# Notebook: reworking an antibody Fv against a DUF2470 domain-containing protein

## The starting design

The target was a DUF2470 domain-containing protein from an Actinomycetes bacterium. Nothing here was measured at the bench: the structures and the binding outcomes are all computational predictions.

Target sequence: MSFDPEIVAGVCGYMNSNQAENNVFMVQWLGERREATSATMIGFDETGVDFSARVGDEETVVRLPWTHEISTRDEVREQLFVLLDRAMQVYEP

The binder was an antibody Fv, with a heavy chain (HC) and a light chain (LC). Residues are numbered sequentially along each chain.

Starting design: VH: EVQLVESGGGLVQPGGSLRLSCAASGLTIEKDDMRWVRQAPGKGLEWVSLILYRGRTNYADSVKGRFIISRHNSKNILYLQMNSLRAEDTAVYFCARDDFDKGLDVWGQGTAVTVSA VL: DIQLTQSPSFLSASVGDRVTITCRASQGINNLLAWYQQKPGRAPKLLIYAASILQSGVPSRFSGSGSGTVFTLTISSLQPEDFATYYCQQLYSFPWTFGQGTKLEIK

In the model, the Fv sat on a helical face of the target. HC CDR3 lay at the centre, where D99 formed salt bridges with target R73 and R77, D101 formed one with R73, and F100 rested on Y14, M15, R77, L80 and F81. In HC CDR2, Y53 covered target F81 and L84 and hydrogen-bonded to D85, while R54 reached N22 and R56 paired with E21. The light chain held the other side: L32 lay against target G13 and Y14, S52 and I53 met E6, and the CDR3 backbone hydrogen-bonded to S17 and N18.

## Round 1: HC F100L with LC Y92L

This round paired two CDR3 substitutions, F100L in HC and Y92L in LC. In silico, the double variant's predicted affinity improved over the starting design, and both changes were carried forward. HC F100 had spread over five target residues; L100 kept only Y14 and R77. LC L92 held the same contacts with S17 and N18 as the tyrosine had. Nearby, LC L32 gained target G10 and I53 gained I7. Perhaps the smaller HC side chain let the light chain settle closer, but the two substitutions were not separated.

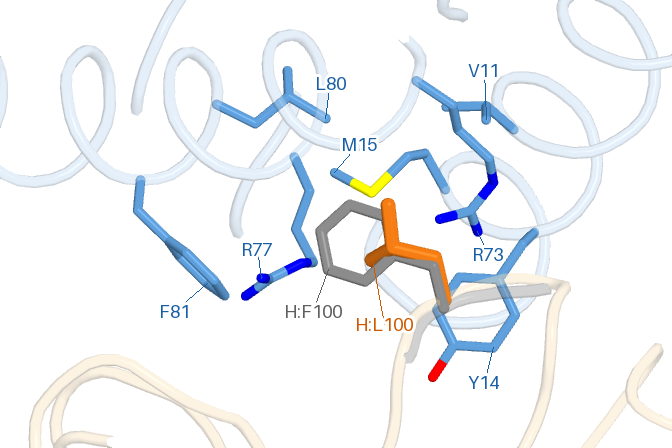
Close-up of HC F100L, with the old side chain in gray, the new one in orange and target residues including Y14, M15, R77 and F81 in blue. Dashes in these pictures mark polar contacts in a single prediction; the description keeps to bonds found in a majority of the models.

## Round 2: LC L92Y with LC W96F

Two LC CDR3 substitutions came next: L92Y, which restored the original tyrosine, and W96F. The binder's predicted grip on the target was loosened, so the best design so far stayed as it was. Y92 made the same contacts with target S17 and N18 as L92. W96 had both hydrogen-bonded to N18 and lain against it; F96 touched N18 and Y14 but made no hydrogen bond. Losing that polar contact is a likely cause, though the pair was tested only together.

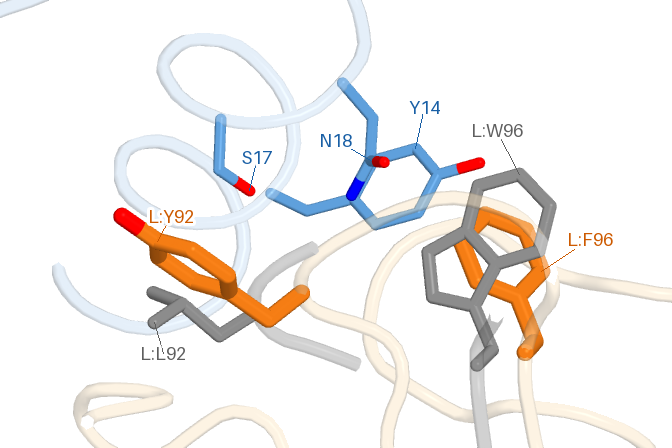
Close-up of LC L92Y and W96F beside target Y14, S17 and N18.

## Round 3: HC D101K with LC L32V

Here D101K in HC CDR3 was combined with L32V in LC CDR1. Binding was examined computationally, and the predicted result was a large loss relative to the best design so far, which was kept. D101 had formed a salt bridge with target R73 and lain against G10 and V11, while L32 had covered G10, G13 and Y14. With both replaced, the model no longer placed the binder with confidence. Lysine puts a positive charge where an acid had faced an arginine, which probably hurt; the share due to L32V is unknown.

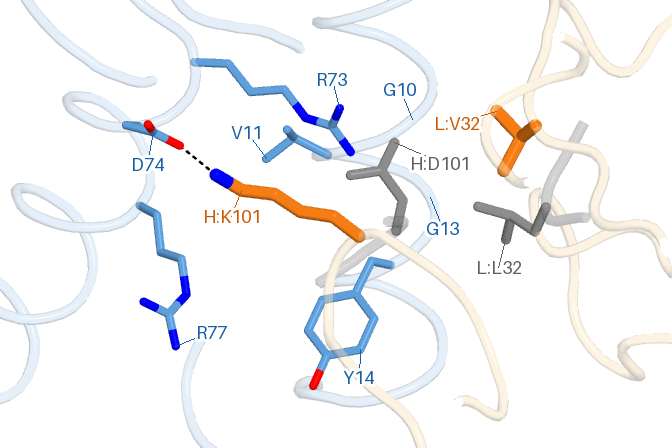
Close-up of HC D101K and LC L32V near target G10, Y14, R73 and R77.

## Round 4: LC L91F

A single LC CDR3 substitution, L91F, was tried. In silico, the variant's predicted affinity declined sharply relative to the best design so far, and leucine was retained. The backbone of residue 91 still hydrogen-bonded to target N18, but neighbouring L92 lost its own backbone bond to N18 and its packing against S17. The bulkier phenylalanine may have disturbed the loop around it.

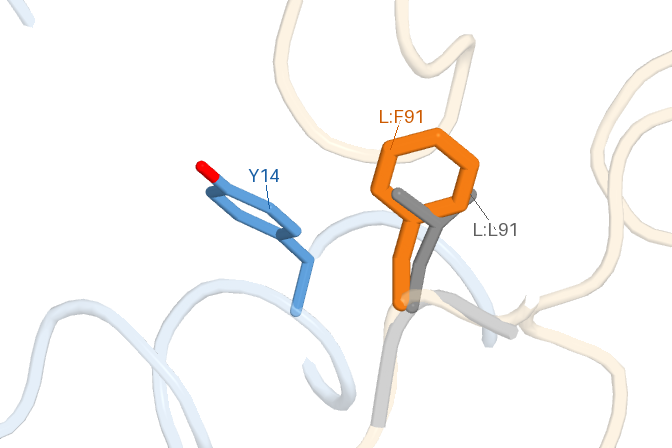
Close-up of LC L91F near target Y14.

## Round 5: HC K31Q

In HC CDR1, K31Q replaced a charged side chain with a neutral one. The predicted grip on the target was kept about as it was, and the substitution was not carried forward. K31 had formed a salt bridge with target D85; Q31 made only marginal contact with R77 and F81. That salt bridge seems to have contributed little overall.

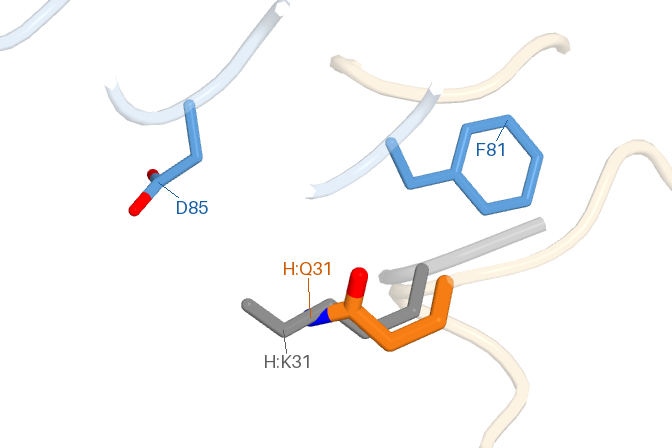
Close-up of HC K31Q near target F81 and D85.

## Round 6: LC I53S

I53S swapped a greasy side chain in LC CDR2 for a small polar one. For this variant, the predicted binding result was a large loss relative to the best design so far, which stood unchanged. I53 had rested on target E6 and I7, and S53 held no lasting contact. LC S52 also lost its hydrogen bond to E6, and L32 came away from G10 and G13. Serine offers little hydrophobic surface to I7, which probably loosened this edge of the light chain.

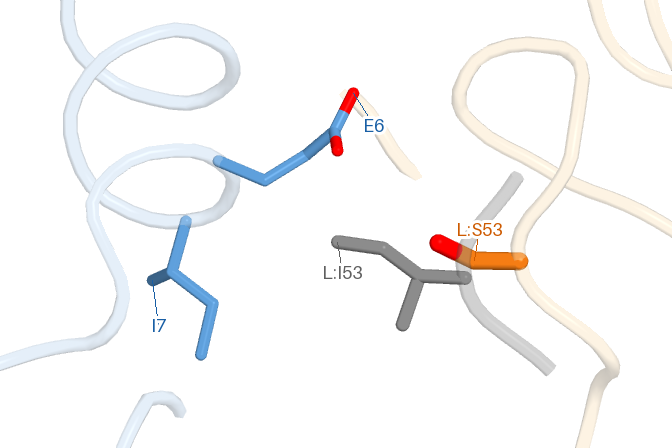
Close-up of LC I53S near target E6 and I7.

## Round 7: LC L91I

Position 91 of LC was revisited with L91I, a substitution of equal size but different branching. In silico, the predicted affinity declined relative to the best design so far, and leucine stayed. The backbone hydrogen bond to target N18 survived. Elsewhere, HC Y53 lost its hydrogen bond to D85, LC L32 lost G10 and LC I53 lost I7, while HC K31 and L100 gained packing on F81 and V11. The change in side-chain shape may have shifted the fit.

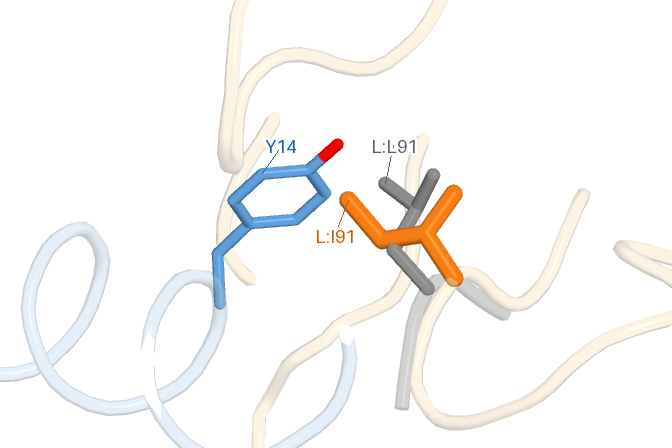
Close-up of LC L91I near target Y14.

## Round 8: HC L52K

L52K brought a long, charged side chain into HC CDR2. The binder's grip on the target was predicted to tighten, and K52 was carried forward. L52 had only grazed target Q19. K52 lay against Q19 and hydrogen-bonded to the backbone of N18, while Y53 gained M88, R54 gained a backbone bond to N22 and L100 gained M15. A long polar side chain plausibly suits this polar stretch better than leucine.

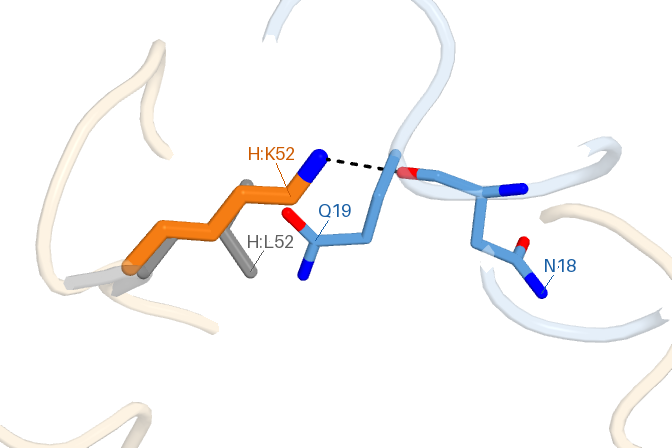
Close-up of HC L52K near target N18 and Q19.

## Round 9: HC D98E

D98E lengthened an acidic side chain in HC CDR3 without changing its charge. Binding was again examined in the model, and the predicted result was a loss relative to the best design so far, so D98 remained. E98 kept the hydrogen bond to target Y14 and also packed against it. However, K52 lost Q19, Y53 lost M88 and R54 lost its backbone bond to N22. The extra length may have nudged HC CDR2 out of place.

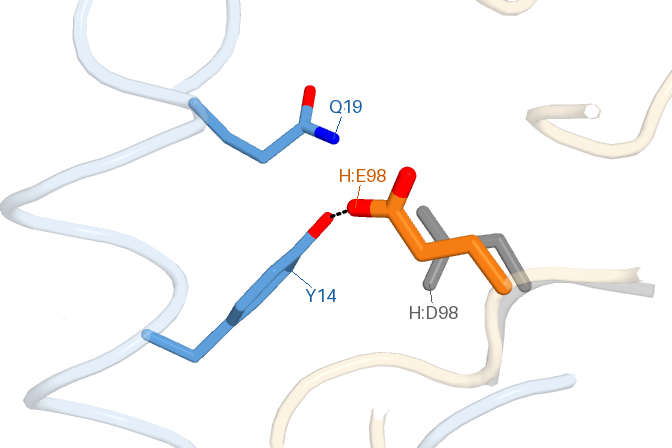
Close-up of HC D98E near target Y14 and Q19.

## Round 10: HC R54S with HC D98E

The same D98E was now joined by R54S in HC CDR2. In silico, the double variant's predicted affinity was on par with the best design so far, and neither substitution was carried forward. R54 had hydrogen-bonded to target N22 and covered N22, F25 and M88; S54 kept no steady contact. E98 again bonded to and packed on Y14. D98E alone had been predicted to weaken binding, so R54S may have offset it, though the lost contacts do not show how.

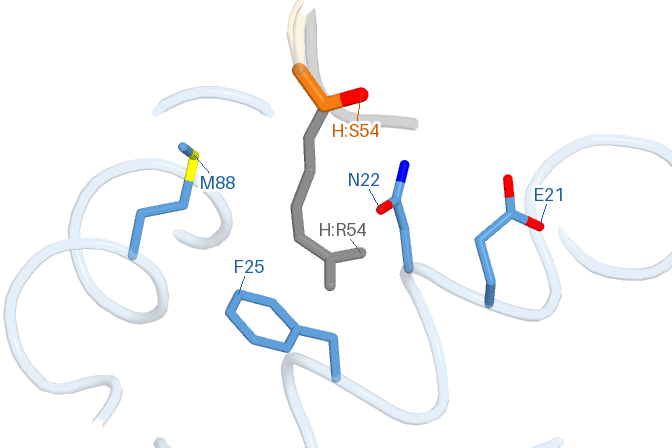
Close-up of HC R54S near target E21, N22, F25 and M88.

## Round 11: HC K102D with LC F94Y

K102D reversed a charge in HC CDR3, and F94Y changed a peripheral LC CDR3 residue. The predicted grip on the target was greatly loosened, and the best design so far was kept. K102 had paired with target D74 and lain against R73. D102 formed salt bridges with R73 and R77 but sat close to the like-charged D74. Residue 94 only skimmed N18 either way. Repulsion from D74 may have contributed, but the new salt bridges leave the size of the loss unexplained.

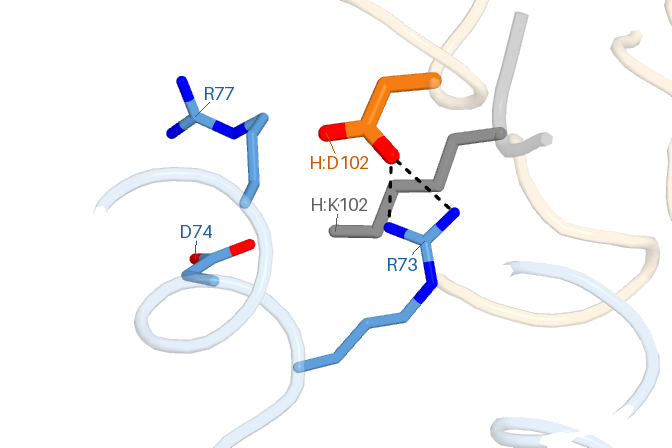
Close-up of HC K102D near target R73, D74 and R77.

## Round 12: HC R54S with HC L104P

R54S returned, this time with L104P in HC CDR3. For this pair, the predicted binding result was a gain over the best design so far, and both were carried forward. S54 only brushed target N22, giving up arginine's broader contacts. Residue 104 touched nothing on the target before or after. K52 gained a salt bridge with E21, R56 packed on E21 and L100 reached V11, though D98 lost Y14 and K102 lost D74. Proline may have stiffened the loop, but the two effects cannot be separated.

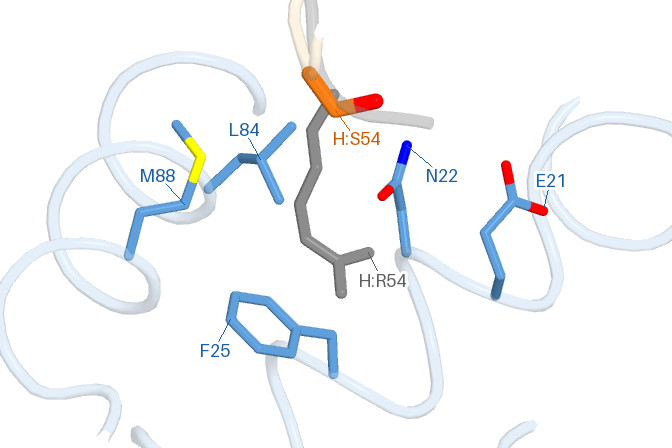
Close-up of HC R54S near target E21, N22, F25, L84 and M88.

## Round 13: HC D33L

D33L put a hydrophobic side chain in place of an acid in HC CDR1. In silico, the variant's predicted affinity was about level with the best design so far, and D33 was kept. D33 had hydrogen-bonded to target Q19; L33 packed on Y14 instead. R97 lost its packing on R77, and D98 lost its backbone bond there. The new hydrophobic contact may have roughly repaid the lost polar ones.

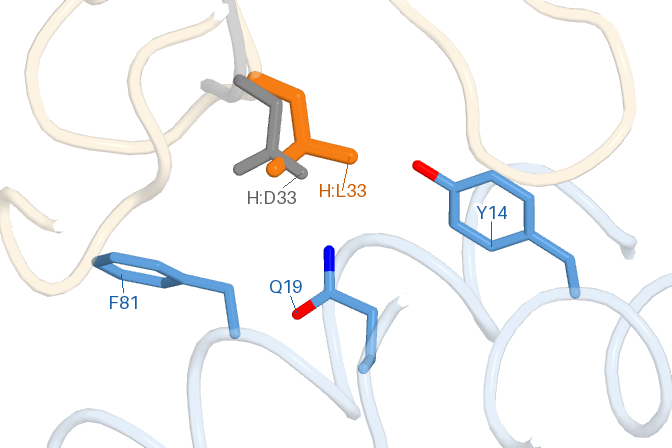
Close-up of HC D33L near target Y14, Q19 and F81.

## Round 14: HC D33G with HC Y53F

D33G removed the side chain in HC CDR1, and Y53F removed a hydroxyl in HC CDR2. The predicted grip was loosened severely, leaving the best design so far in place. G33 no longer held target Q19. F53 still covered F81, L84, D85 and M88 but lost the hydrogen bond to D85. Both changes cost polar contacts, a plausible reason for the drop, but neither was isolated.

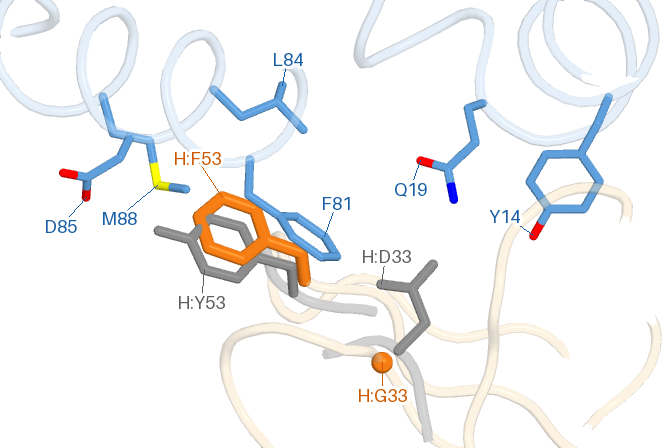
Close-up of HC D33G and Y53F near target Y14, Q19, F81, L84, D85 and M88.

## Round 15: HC K102E with LC Y49F

K102E again gave HC CDR3 an acid at position 102, and Y49F altered an LC framework residue. The modelled binding result was a large loss relative to the best design so far, which was retained. K102 and Y49 had both lain against target R73. After the double substitution, no reliable placement emerged, so the contacts cannot explain the result.

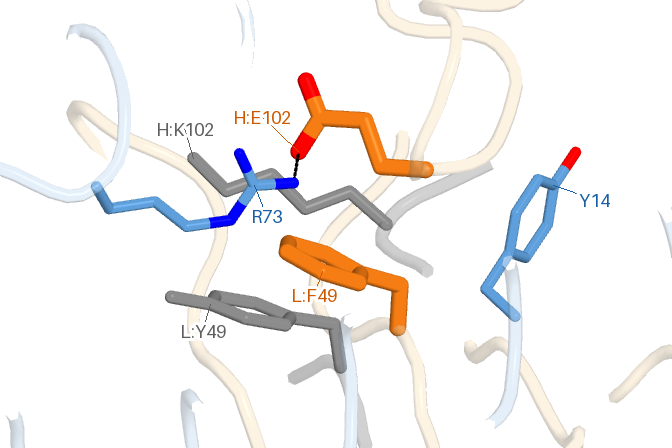
Close-up of HC K102E and LC Y49F near target Y14 and R73.

## Round 16: HC D33T with LC F94W

D33T placed a small, uncharged side chain in HC CDR1, alongside F94W in LC CDR3. In silico, the pair's predicted affinity declined relative to the best design so far, and neither was carried forward. T33 lost D33's hydrogen bond to target Q19, K52 lost its packing on Q19 and Y53 lost F81. W94, like F94, barely met N18. Weaker support around Q19 may be the reason.

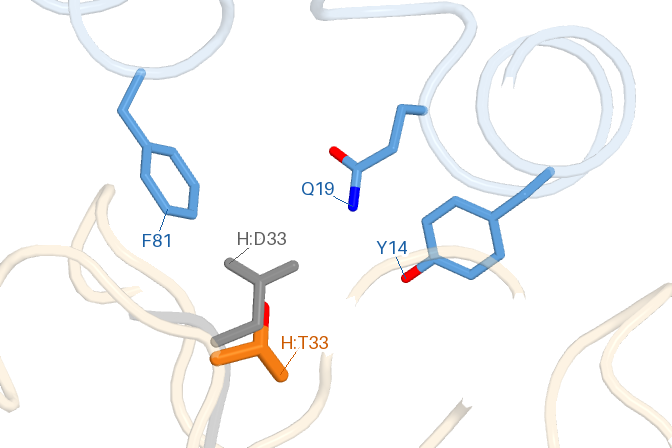
Close-up of HC D33T near target Y14, Q19 and F81.

## The final design

The overall best was the design from round 12, predicted to bind far better than the start. It carried F100L, L52K, R54S and L104P in HC and Y92L in LC.

Final design: VH: EVQLVESGGGLVQPGGSLRLSCAASGLTIEKDDMRWVRQAPGKGLEWVSLIKYSGRTNYADSVKGRFIISRHNSKNILYLQMNSLRAEDTAVYFCARDDLDKGPDVWGQGTAVTVSA VL: DIQLTQSPSFLSASVGDRVTITCRASQGINNLLAWYQQKPGRAPKLLIYAASILQSGVPSRFSGSGSGTVFTLTISSLQPEDFATYYCQQLLSFPWTFGQGTKLEIK

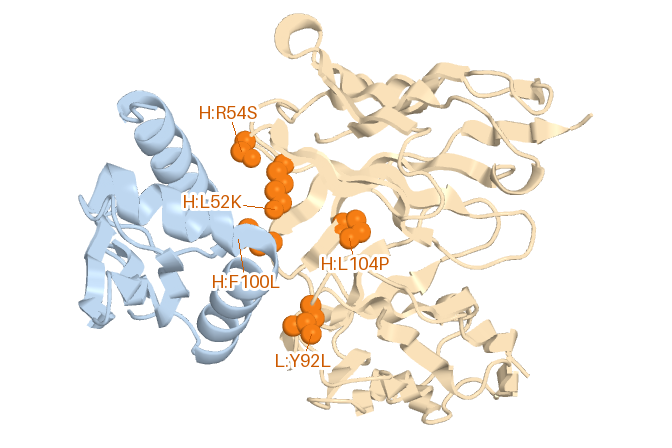
The whole final complex, with the target in pale blue, the binder in pale orange and the side chains that differ from the start as orange spheres.

## What this target wants from a binder

The predictions favor acids in HC CDR3 facing target R73 and R77. D99 and D101 filled that role; D99 was never varied, and D101K failed only alongside LC L32V. At HC 98, aspartate was favored over the longer glutamate when tested alone. At HC 102, lysine looks safer than an acid, since both acidic variants fell sharply, though each had an LC partner.

In HC CDR2, the clearest lesson is lysine at 52, which reached N18 and Q19 and gained on its own. Tyrosine at 53 joins aromatic cover over F81 and L84 to a hydrogen bond with D85, and is worth keeping, although its phenylalanine variant was tested only with D33G. Arginine at 54 appears dispensable. In HC CDR1, 31 tolerated glutamine and 33 tolerated leucine, while glycine and threonine at 33 appeared only in weaker pairs.

On the light chain, the predictions favor a hydrophobic residue at 53 against I7, and leucine at 91 over phenylalanine or isoleucine. Tryptophan at 96, with its hydrogen bond to N18, is the cautious choice. Leucine at HC 100 and LC 92 arrived together in a gain, so their separate merits remain open.

What to avoid, on these predictions, is positive charge facing R73, polar replacement of the I7 contact, and added bulk at LC 91.